The target is the DNA-binding transcriptional regulator DicC, or possibly one domain of it: MKKSEVLGYFGGVVKTAAALGTSKTTVSMWGEEVPWKWALLIQAVTAGALKYELHIPTVVIPGSDHNPPSNQRGIHENQA

The starting binder is an antibody Fv: VH: QVQLVESGPGRVKPSQTLSLTCTVSGDSISSPSDFWNWIRQPAGKELEWIGRITAFGFTQYNPSLKSRVTISVDRSKNEFSLTLNSVTAADTAVYFCGRFDLLRGEAYWGQGTLVTVSS VL: AIQMTQSPSTLSASVGDRVTITCRASQDLLFSVAWYQQKPGKAPKLLIYDASKLQSGVPTRFSGSGSGTEFTLTISSLQPDDFASYYCQQILVLTTFGRGTKVEIK

Predicted starting complex, target first:
Amino acid sequence: MKKSEVLGYFGGVVKTAAALGTSKTTVSMWGEEVPWKWALLIQAVTAGALKYELHIPTVVIPGSDHNPPSNQRGIHENQA
Amino acid sequence: QVQLVESGPGRVKPSQTLSLTCTVSGDSISSPSDFWNWIRQPAGKELEWIGRITAFGFTQYNPSLKSRVTISVDRSKNEFSLTLNSVTAADTAVYFCGRFDLLRGEAYWGQGTLVTVSS
Amino acid sequence: AIQMTQSPSTLSASVGDRVTITCRASQDLLFSVAWYQQKPGKAPKLLIYDASKLQSGVPTRFSGSGSGTEFTLTISSLQPDDFASYYCQQILVLTTFGRGTKVEIK
């Protein structure tokens, strides 16, 4: 979840802070990515209009350096 | 301390509407980070999340119940409510209200109230 | 919707035993898991939040671990007060409870 998307949704730092019950300083201190707990709260407050995307674009599993990129779905397959 | 108390009829006839109120004391329904939840549990069975509301009226519902459920909040009375339409015997359960704080990992539950759906 | 597979469904144990309960999720939850204890006729009581953080007032024999898709609750030395049902809860996408684990006296 990118900070820029959140600020665009709420209409800037001040409105974002008010909507989340926090300070402008807290929102301003976020990096390019919103911290994960704030992202969960924002996803819930926006009813999923803003989604926290878990970072699983390519996952290196133990032993994956012996296998081609097709094994990069290993997290998905390890859910069992 | 924060206390939640469920109130409403203990018995509802099939096809009618179940209505419950959760009265909150010891704190206000005001913080955007607090979620006000309804959960139910049939006798000897699993917990089922029904839905939640924020102090500002944002609602989220369990997809399996969404067509029959409405949750509302009244900040002036410090209460939030559950409405479940078209009930059947499968809706017989203990109903809990709860305040869950996502940022702090806190959870407050009411004692629960039994609602029986029967003729 | 996120599926939570909790195991075992029932566990028989004696006072002093080490007890381990597992929850598996259908997708990555990061650390967004809580554990509850419930006794008959009572509301659930929060034990663990953020997968591993002990709630205030909970005995230190309770611990949580895991991240991603697999989470465990451990009771290091079971006490008489610990015979109860235990539930995991995910809070990442809406919320879902596991089906519970009943810990019974052997």
């Amino acid at each position: 979840m990118k900070k820029s998307e959140v600020l665009g949704y709420f209409g800037g730092v001040v409105k974002t802070a008010a909507a989340l019950g926090t300070s402008k300083t807290t929102v301003s201190m976020w990096g390019e990515e919103v911290p994960w707990k704030w992202a969960l709260l924002i996803q819930a407050v926006t009813a999923g209009a803003l989604k926290y995307e878990l970072h699983i674009p390519t996952v290196v599993i133990p032993g994956s350096d012996h296998n081609p990129p097709s094994n990069q779905r290993g997290i998905h397959e390890n859910q069992a | 301390q924060v206390q939640l108390v469920e109130s409403g009829p203990g018995r509802v006839k099939p096809s009618q509407t179940l209505s419950l109120t959760c009265t909150v004391s010891g704190d206000s329904i005001s913080s955007p980070s607090d979620f006000w939840n309804w959960i139910r549990q049939p006798a000897g069975k699993e917990l089922e999340w029904i839905g939640r509301i924020t102090a500002f009226g944002f609602t989220q519902y369990n997809p399996s119940l969404k067509s029959r459920v409405t949750i509302s909040v009244d900040r002036s009375k410090n209460e939030f409510s559950l409405t479940l339409n078209s009930v059947t015997a499968a809706d017989t359960a203990v109903y809990f209200c709860g305040r869950f704080d996502l940022l702090r990992g806190e959870a407050y539950w009411g004692q629960g109230t039994l609602v029986t759906v029967s003729s | 919707a996120i599926q939570m597979t909790q195991s075992p469904s029932t566990l028989s144990a004696s006072v002093g035993d080490r007890v381990t309960i597992t929850c598996r999720a259908s997708q990555d939850l990061l650390f967004s898991v809580a554990w509850y204890q419930q006794k008959p006729g009572k509301a659930p009581k929060l034990l663990i939040y953020d997968a591993s953080k002990l709630q205030s007032g909970v005995p230190t024999r309770f611990s949580g671990s895991g991240s991603g898709t697999e989470f465990t609750l451990t009771i290091s030395s079971l006490q008489p007060d610990d015979f109860a049902s235990y539930y995991c809860q995910q809070i990442l996408v809406l919320t879902t409870f596991g089906r519970g684990t009943k810990v019974e006296i052997k």

The site on DicC includes helical residues, among them Leu20, Trp36, Lys37, Leu40, Leu41, Gln43 and Thr46, and loop residues such as Gly21, Ala47, Tyr52 and Leu54. Binder residues carry VH or VL and are numbered sequentially along each chain; unlabelled residues are the target's. All structures and binding outcomes here are computed, and none has been measured. Each step is compared with the reference, the best design so far.

In the computational model, does VH Phe58Arg tighten or loosen the complex?

Result: It tightens the modelled complex greatly. The starting antibody has no reliable placement, whereas the variant docks with VH Arg58, in CDR-H2, against Thr46 and Ala47. A long, flexible side chain with a polar tip may suit this helix end better than a rigid ring. This becomes the reference.

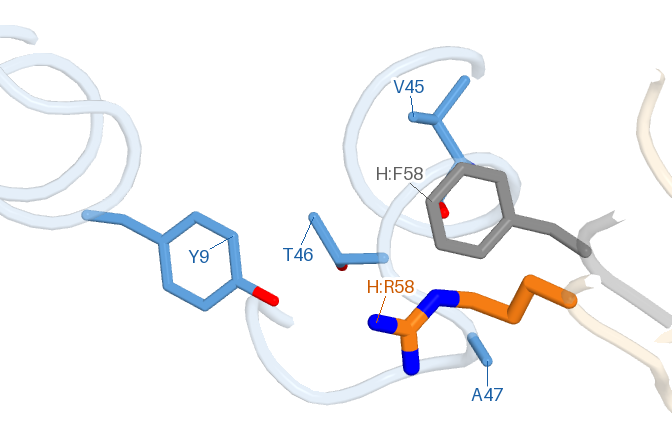
VH Phe58Arg near Thr46 and Ala47, with the old side chain gray, the new one orange and target residues blue. Throughout, dashed lines are the polar contacts of just the one model drawn; the text follows the consensus of the predictions, so the two can differ.

Would VL Asp28Glu/Asp50Glu/Leu94Phe be expected to hurt the binder's grip?

Result: Yes, predicted binding weakens, and the pose changes. VL Glu28 still meets Leu54, VL Glu50 keeps the packing on Trp36 and Lys37 and the salt bridge to Lys37, and VL 94 makes no lasting contact either way. These contacts do not explain the loss.

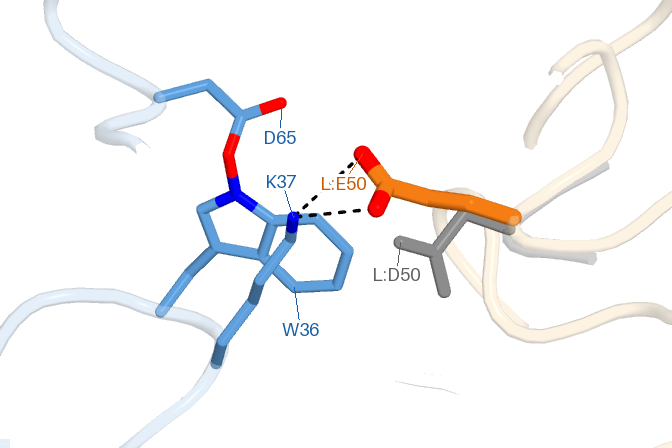
VL Asp50Glu beside Trp36 and Lys37.

Is the forecast for VH Pro32Met/Gln60Tyr with VL Asp28Val a gain, a loss or no change?

Result: A large predicted loss, with no reliable docking. In the reference, VH Pro32 rests on Ala19, Leu20 and Gly21, VH Gln60 on Ala47, and VL Asp28 on Leu54. Proline may help shape CDR-H1, but no single substitution can be blamed.

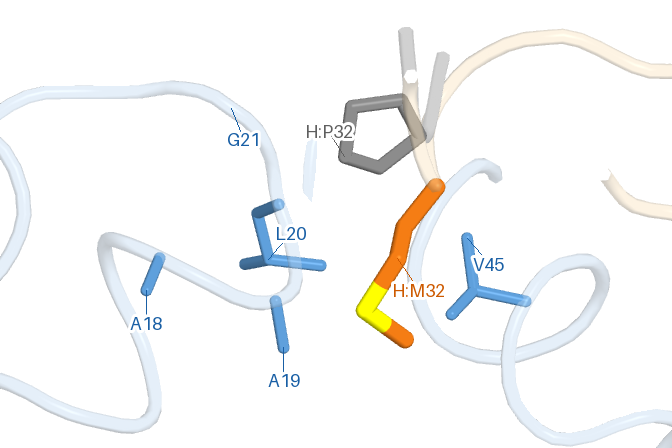
VH Pro32Met beside Ala19, Leu20 and Gly21.

Would VH Leu103Asn be predicted to bind less well than the reference?

Result: Yes, far less well; the model can no longer place it. VH Leu103, in CDR-H3, lies against Lys37, Trp38 and Leu41, and its backbone hydrogen-bonds to Lys37. A shorter, polar amide is probably a poor match for this largely greasy surface.

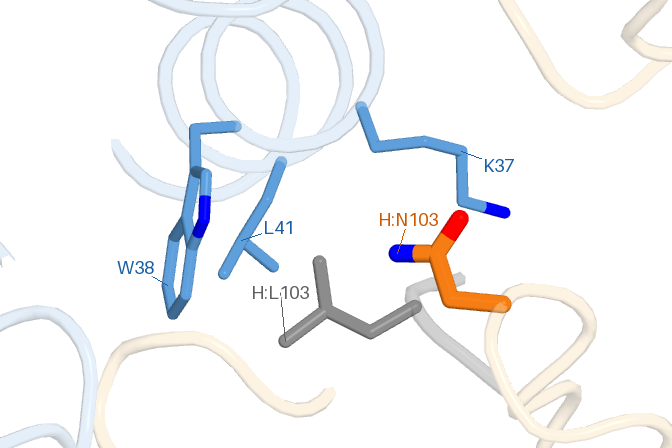
VH Leu103Asn beside Lys37, Trp38 and Leu41.

How is predicted binding affected by VH Gln60Ser?

Result: Negatively. VH Gln60 reaches from CDR-H2 to Ala47, but serine makes no persistent contact, and the pose moves. Side-chain length appears to matter here.

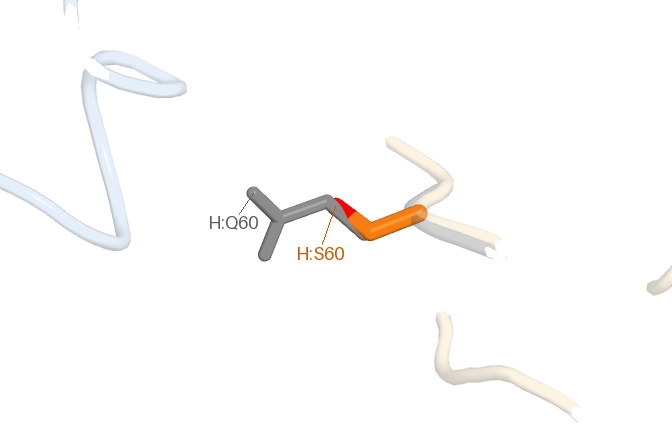
A close-up of VH Gln60Ser.

What, in brief, is the computed consequence of VL Leu94Phe alone?

Result: Reduced binding in the model. Neither side chain at this CDR-L3 position steadily touches DicC, so the effect looks indirect. As the pose shifts, VH Ser33 gains contacts with Leu20, but VH Phe35 leaves Leu41, VH Arg58 loses its packing on Thr46, and VH Gln60 leaves Ala47. VL Lys53 also nears the like-charged Lys37.

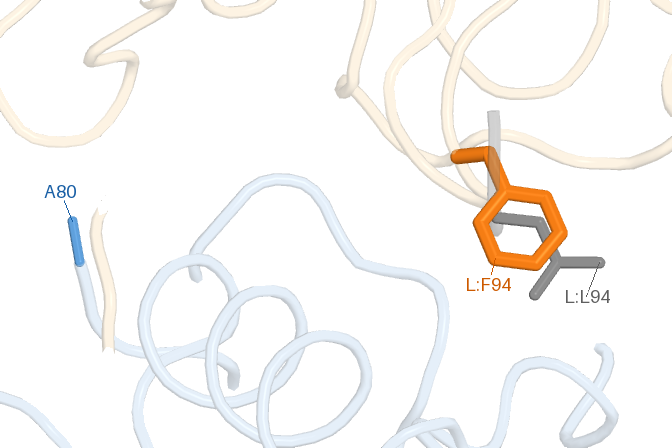
VL Leu94Phe with Ala80 of the target.

Does VL Leu92Tyr tighten or loosen the modelled complex?

Result: It is predicted to tighten it. Like leucine, VL Tyr92 lies against Tyr52 and Leu54 and hydrogen-bonds through its own backbone to Gln43. It adds a hydrogen bond to the backbone of Tyr52, which suggests that this loop suits a ring bearing a polar group. The variant is the new reference.

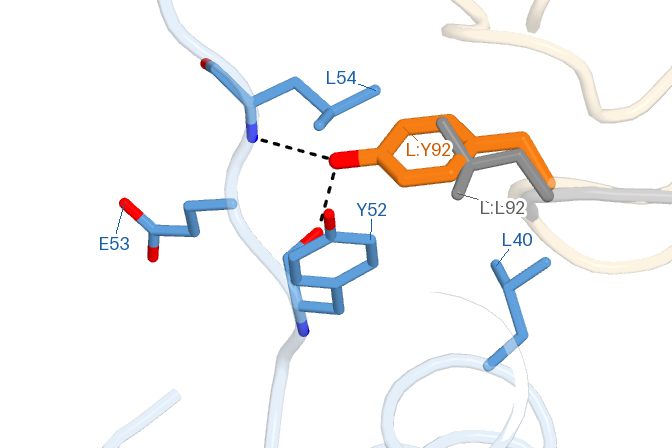
VL Leu92Tyr beside Leu40, Tyr52 and Leu54.

Should we expect VL Phe31Lys to hurt the grip on DicC?

Result: Yes, predicted binding falls sharply. Lysine at this CDR-L1 position still touches Trp36, but a charged chain probably replaces ring-on-ring packing poorly. Elsewhere, despite new contacts with Leu20 and Tyr52, VH Phe35 loses Leu41 and VL Lys53 approaches Lys37.

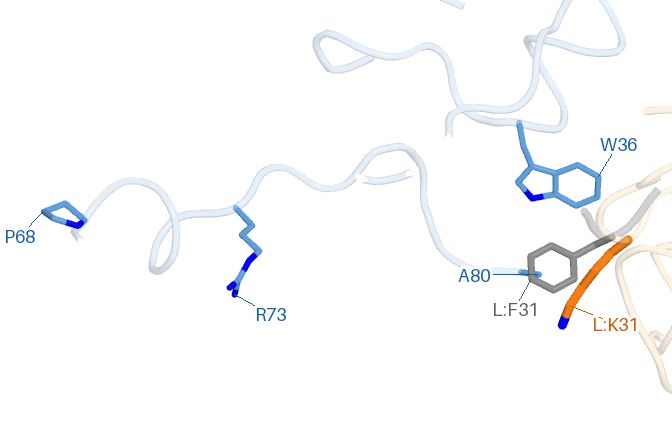
VL Phe31Lys beside Trp36.

Gain, loss or no change in the model from VL Ser32Met?

Result: A large computed loss, leaving no dependable pose. VL Ser32, in CDR-L1, only grazes Trp36 and Leu40. There may be too little room for methionine, however well its chemistry matches those neighbours.

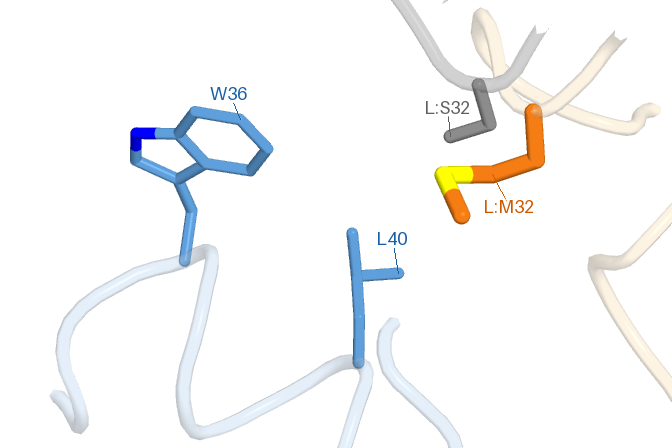
VL Ser32Met beside Trp36 and Leu40.

Would VH Thr59Ser with VL Lys53His/Tyr92His be expected to bind less well?

Result: No, about as well by prediction. VL His92, another polar ring, keeps both hydrogen bonds and the packing on Tyr52 and Leu54. VH 59 gives up only a faint touch on Ala47, and VL 53 has no stable contact before or after. The reference stays.

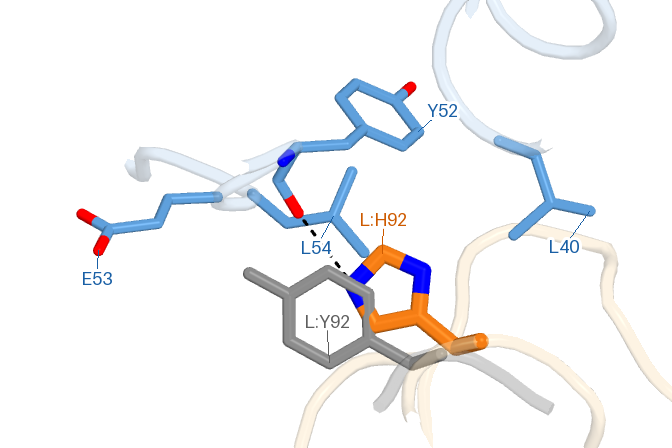
VL Tyr92His beside Leu40, Tyr52 and Leu54.

How does VL Phe31Ile/Lys53Glu/Tyr92Val affect modelled binding?

Result: Very negatively. VL Ile31 still meets Trp36, and VL Glu53 stays clear of the target. VL Val92 keeps the bond to Gln43 and touches Leu40, but lets go of Tyr52 and Leu54. The pose shifts, costing VH Phe35, VH Arg58 and VL Asp50 some packing. Losing two rings is a plausible cause, though the substitutions' effects cannot be separated.

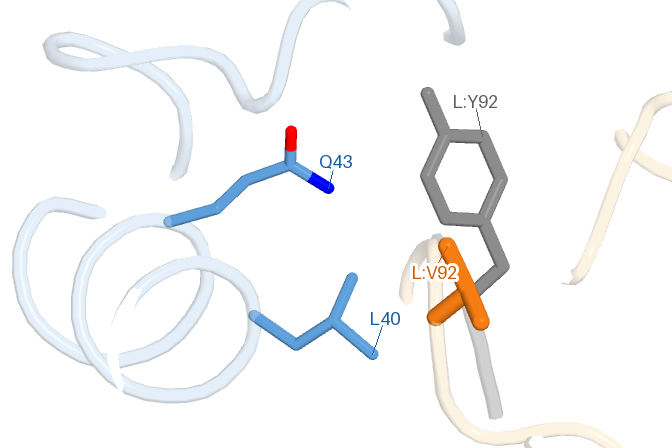
VL Tyr92Val beside Leu40 and Gln43.

How would you sum up the prediction for VH Gln60Ser with VL Phe31Lys/Ser32Ala?

Result: Reduced predicted binding. VH Ser60 again misses Ala47, VL Lys31 touches Trp36, and VL Ala32 brushes Trp36 and Leu40. In the shifted pose, VH Arg58 loses a hydrogen bond to the backbone of Thr46. The drop is milder than with VL Phe31Lys alone, for no clear reason.

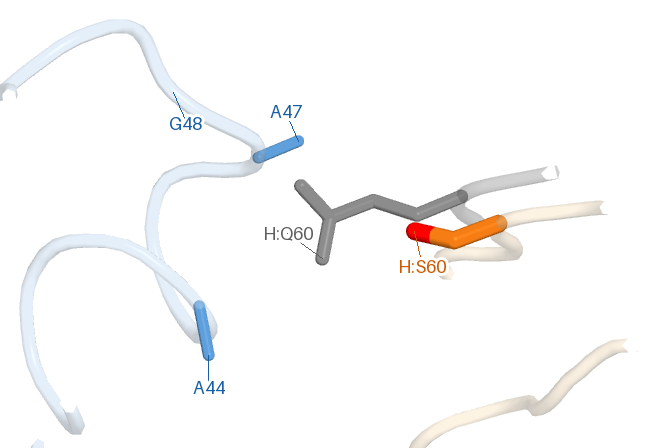
VH Gln60Ser near Ala44, Ala47 and Gly48.

In the model, does VH Ser33Gln/Leu102Ile with VL Lys53Ser tighten or loosen the complex?

Result: It tightens the modelled complex. In CDR-H1, VH Gln33 trades serine's packing on Leu41 for hydrogen bonds to the backbone of Leu20 and Gly21. In CDR-H3, VH Ile102 keeps its backbone bond to Lys37 and its contact with Leu41, and adds Leu40. VL Ser53 makes no steady contact, but removes a charge that can stray near Lys37. Any of these could help, and all three enter the reference.

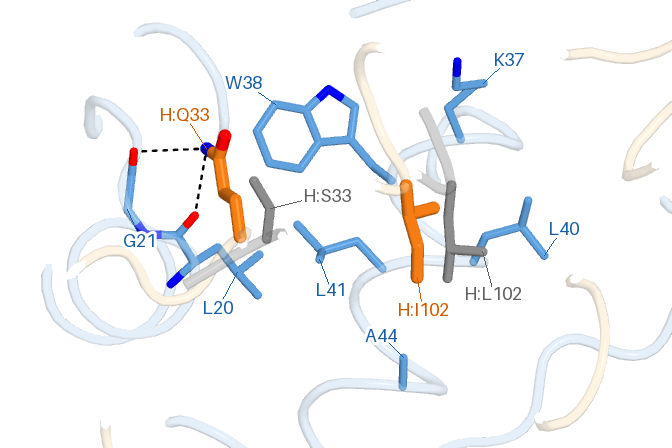
VH Ser33Gln and VH Leu102Ile with Leu20, Gly21, Lys37, Leu40 and Leu41.

Would VL Ser32Ala by itself be predicted to hurt the grip?

Result: No, binding should hold steady. Alanine skims Trp36 and Leu40 just as serine does, so small size seems to matter more than the hydroxyl. The reference keeps serine.

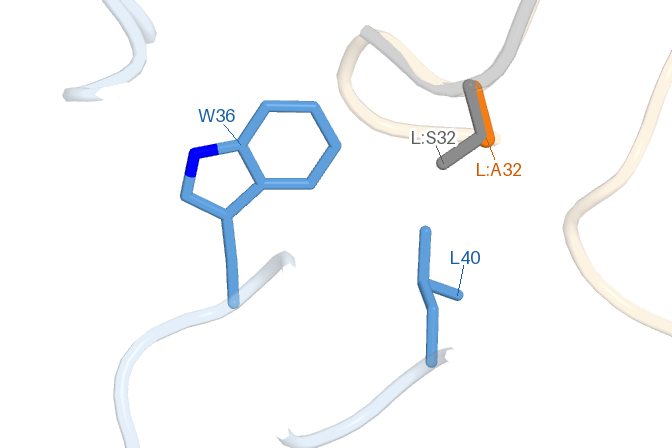
VL Ser32Ala beside Trp36 and Leu40.

Does the model give a gain, a loss or no change for VL Val93Asn?

Result: Essentially no predicted change. Both side chains at this CDR-L3 position make only slight contact with Gln43. VH Ile102 loses its backbone bond to Lys37 without evident cost. Valine is retained.

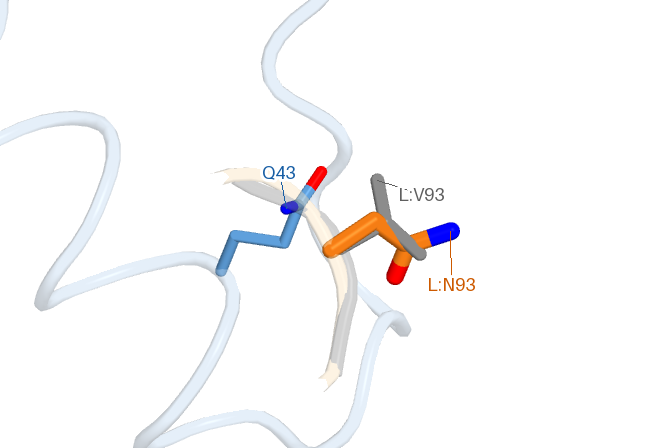
VL Val93Asn beside Gln43.

The best design carries VH Ser33Gln/Phe58Arg/Leu102Ile and VL Lys53Ser/Leu92Tyr. It docks confidently and is predicted to bind far better than the start: VH: QVQLVESGPGRVKPSQTLSLTCTVSGDSISSPQDFWNWIRQPAGKELEWIGRITAFGRTQYNPSLKSRVTISVDRSKNEFSLTLNSVTAADTAVYFCGRFDILRGEAYWGQGTLVTVSS VL: AIQMTQSPSTLSASVGDRVTITCRASQDLLFSVAWYQQKPGKAPKLLIYDASSLQSGVPTRFSGSGSGTEFTLTISSLQPDDFASYYCQQIYVLTTFGRGTKVEIK

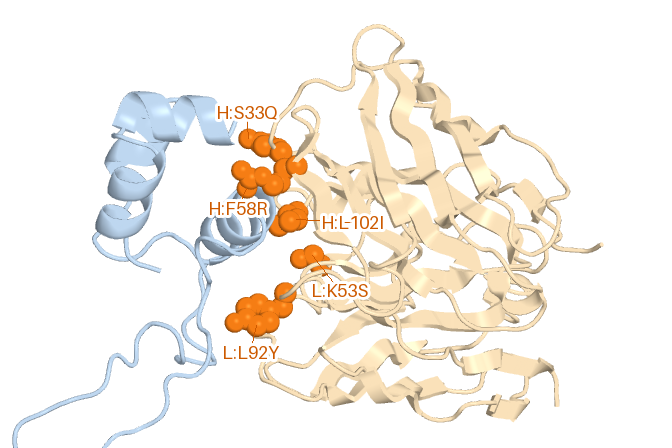
The whole final complex, with DicC pale blue, the binder pale orange and the changed side chains as orange spheres.

So what does DicC want? The predictions favor a hydrophobic core over the helix from Trp36 to Val45: VH Ile102 and VH Leu103 around Leu41, VH Phe35 on Leu41, Ala44 and Val45, and VL Leu30 and the aromatic VL Phe31 on Trp36.

Around that core they favor side chains that reach the target's backbone: VH Arg58 at Thr46, a polar ring at VL 92 for Tyr52, and possibly VH Gln33 at Leu20 and Gly21. VH Pro32 and VH Gln60 supply edge packing, while VL Asp50 and VL Asp28 form salt bridges with Lys37 and Arg73.

They disfavor asparagine at VH 103, serine at VH 60, lysine at VL 31, bulk at VL 32, and phenylalanine at VL 94, even though that position makes no steady contact with the target.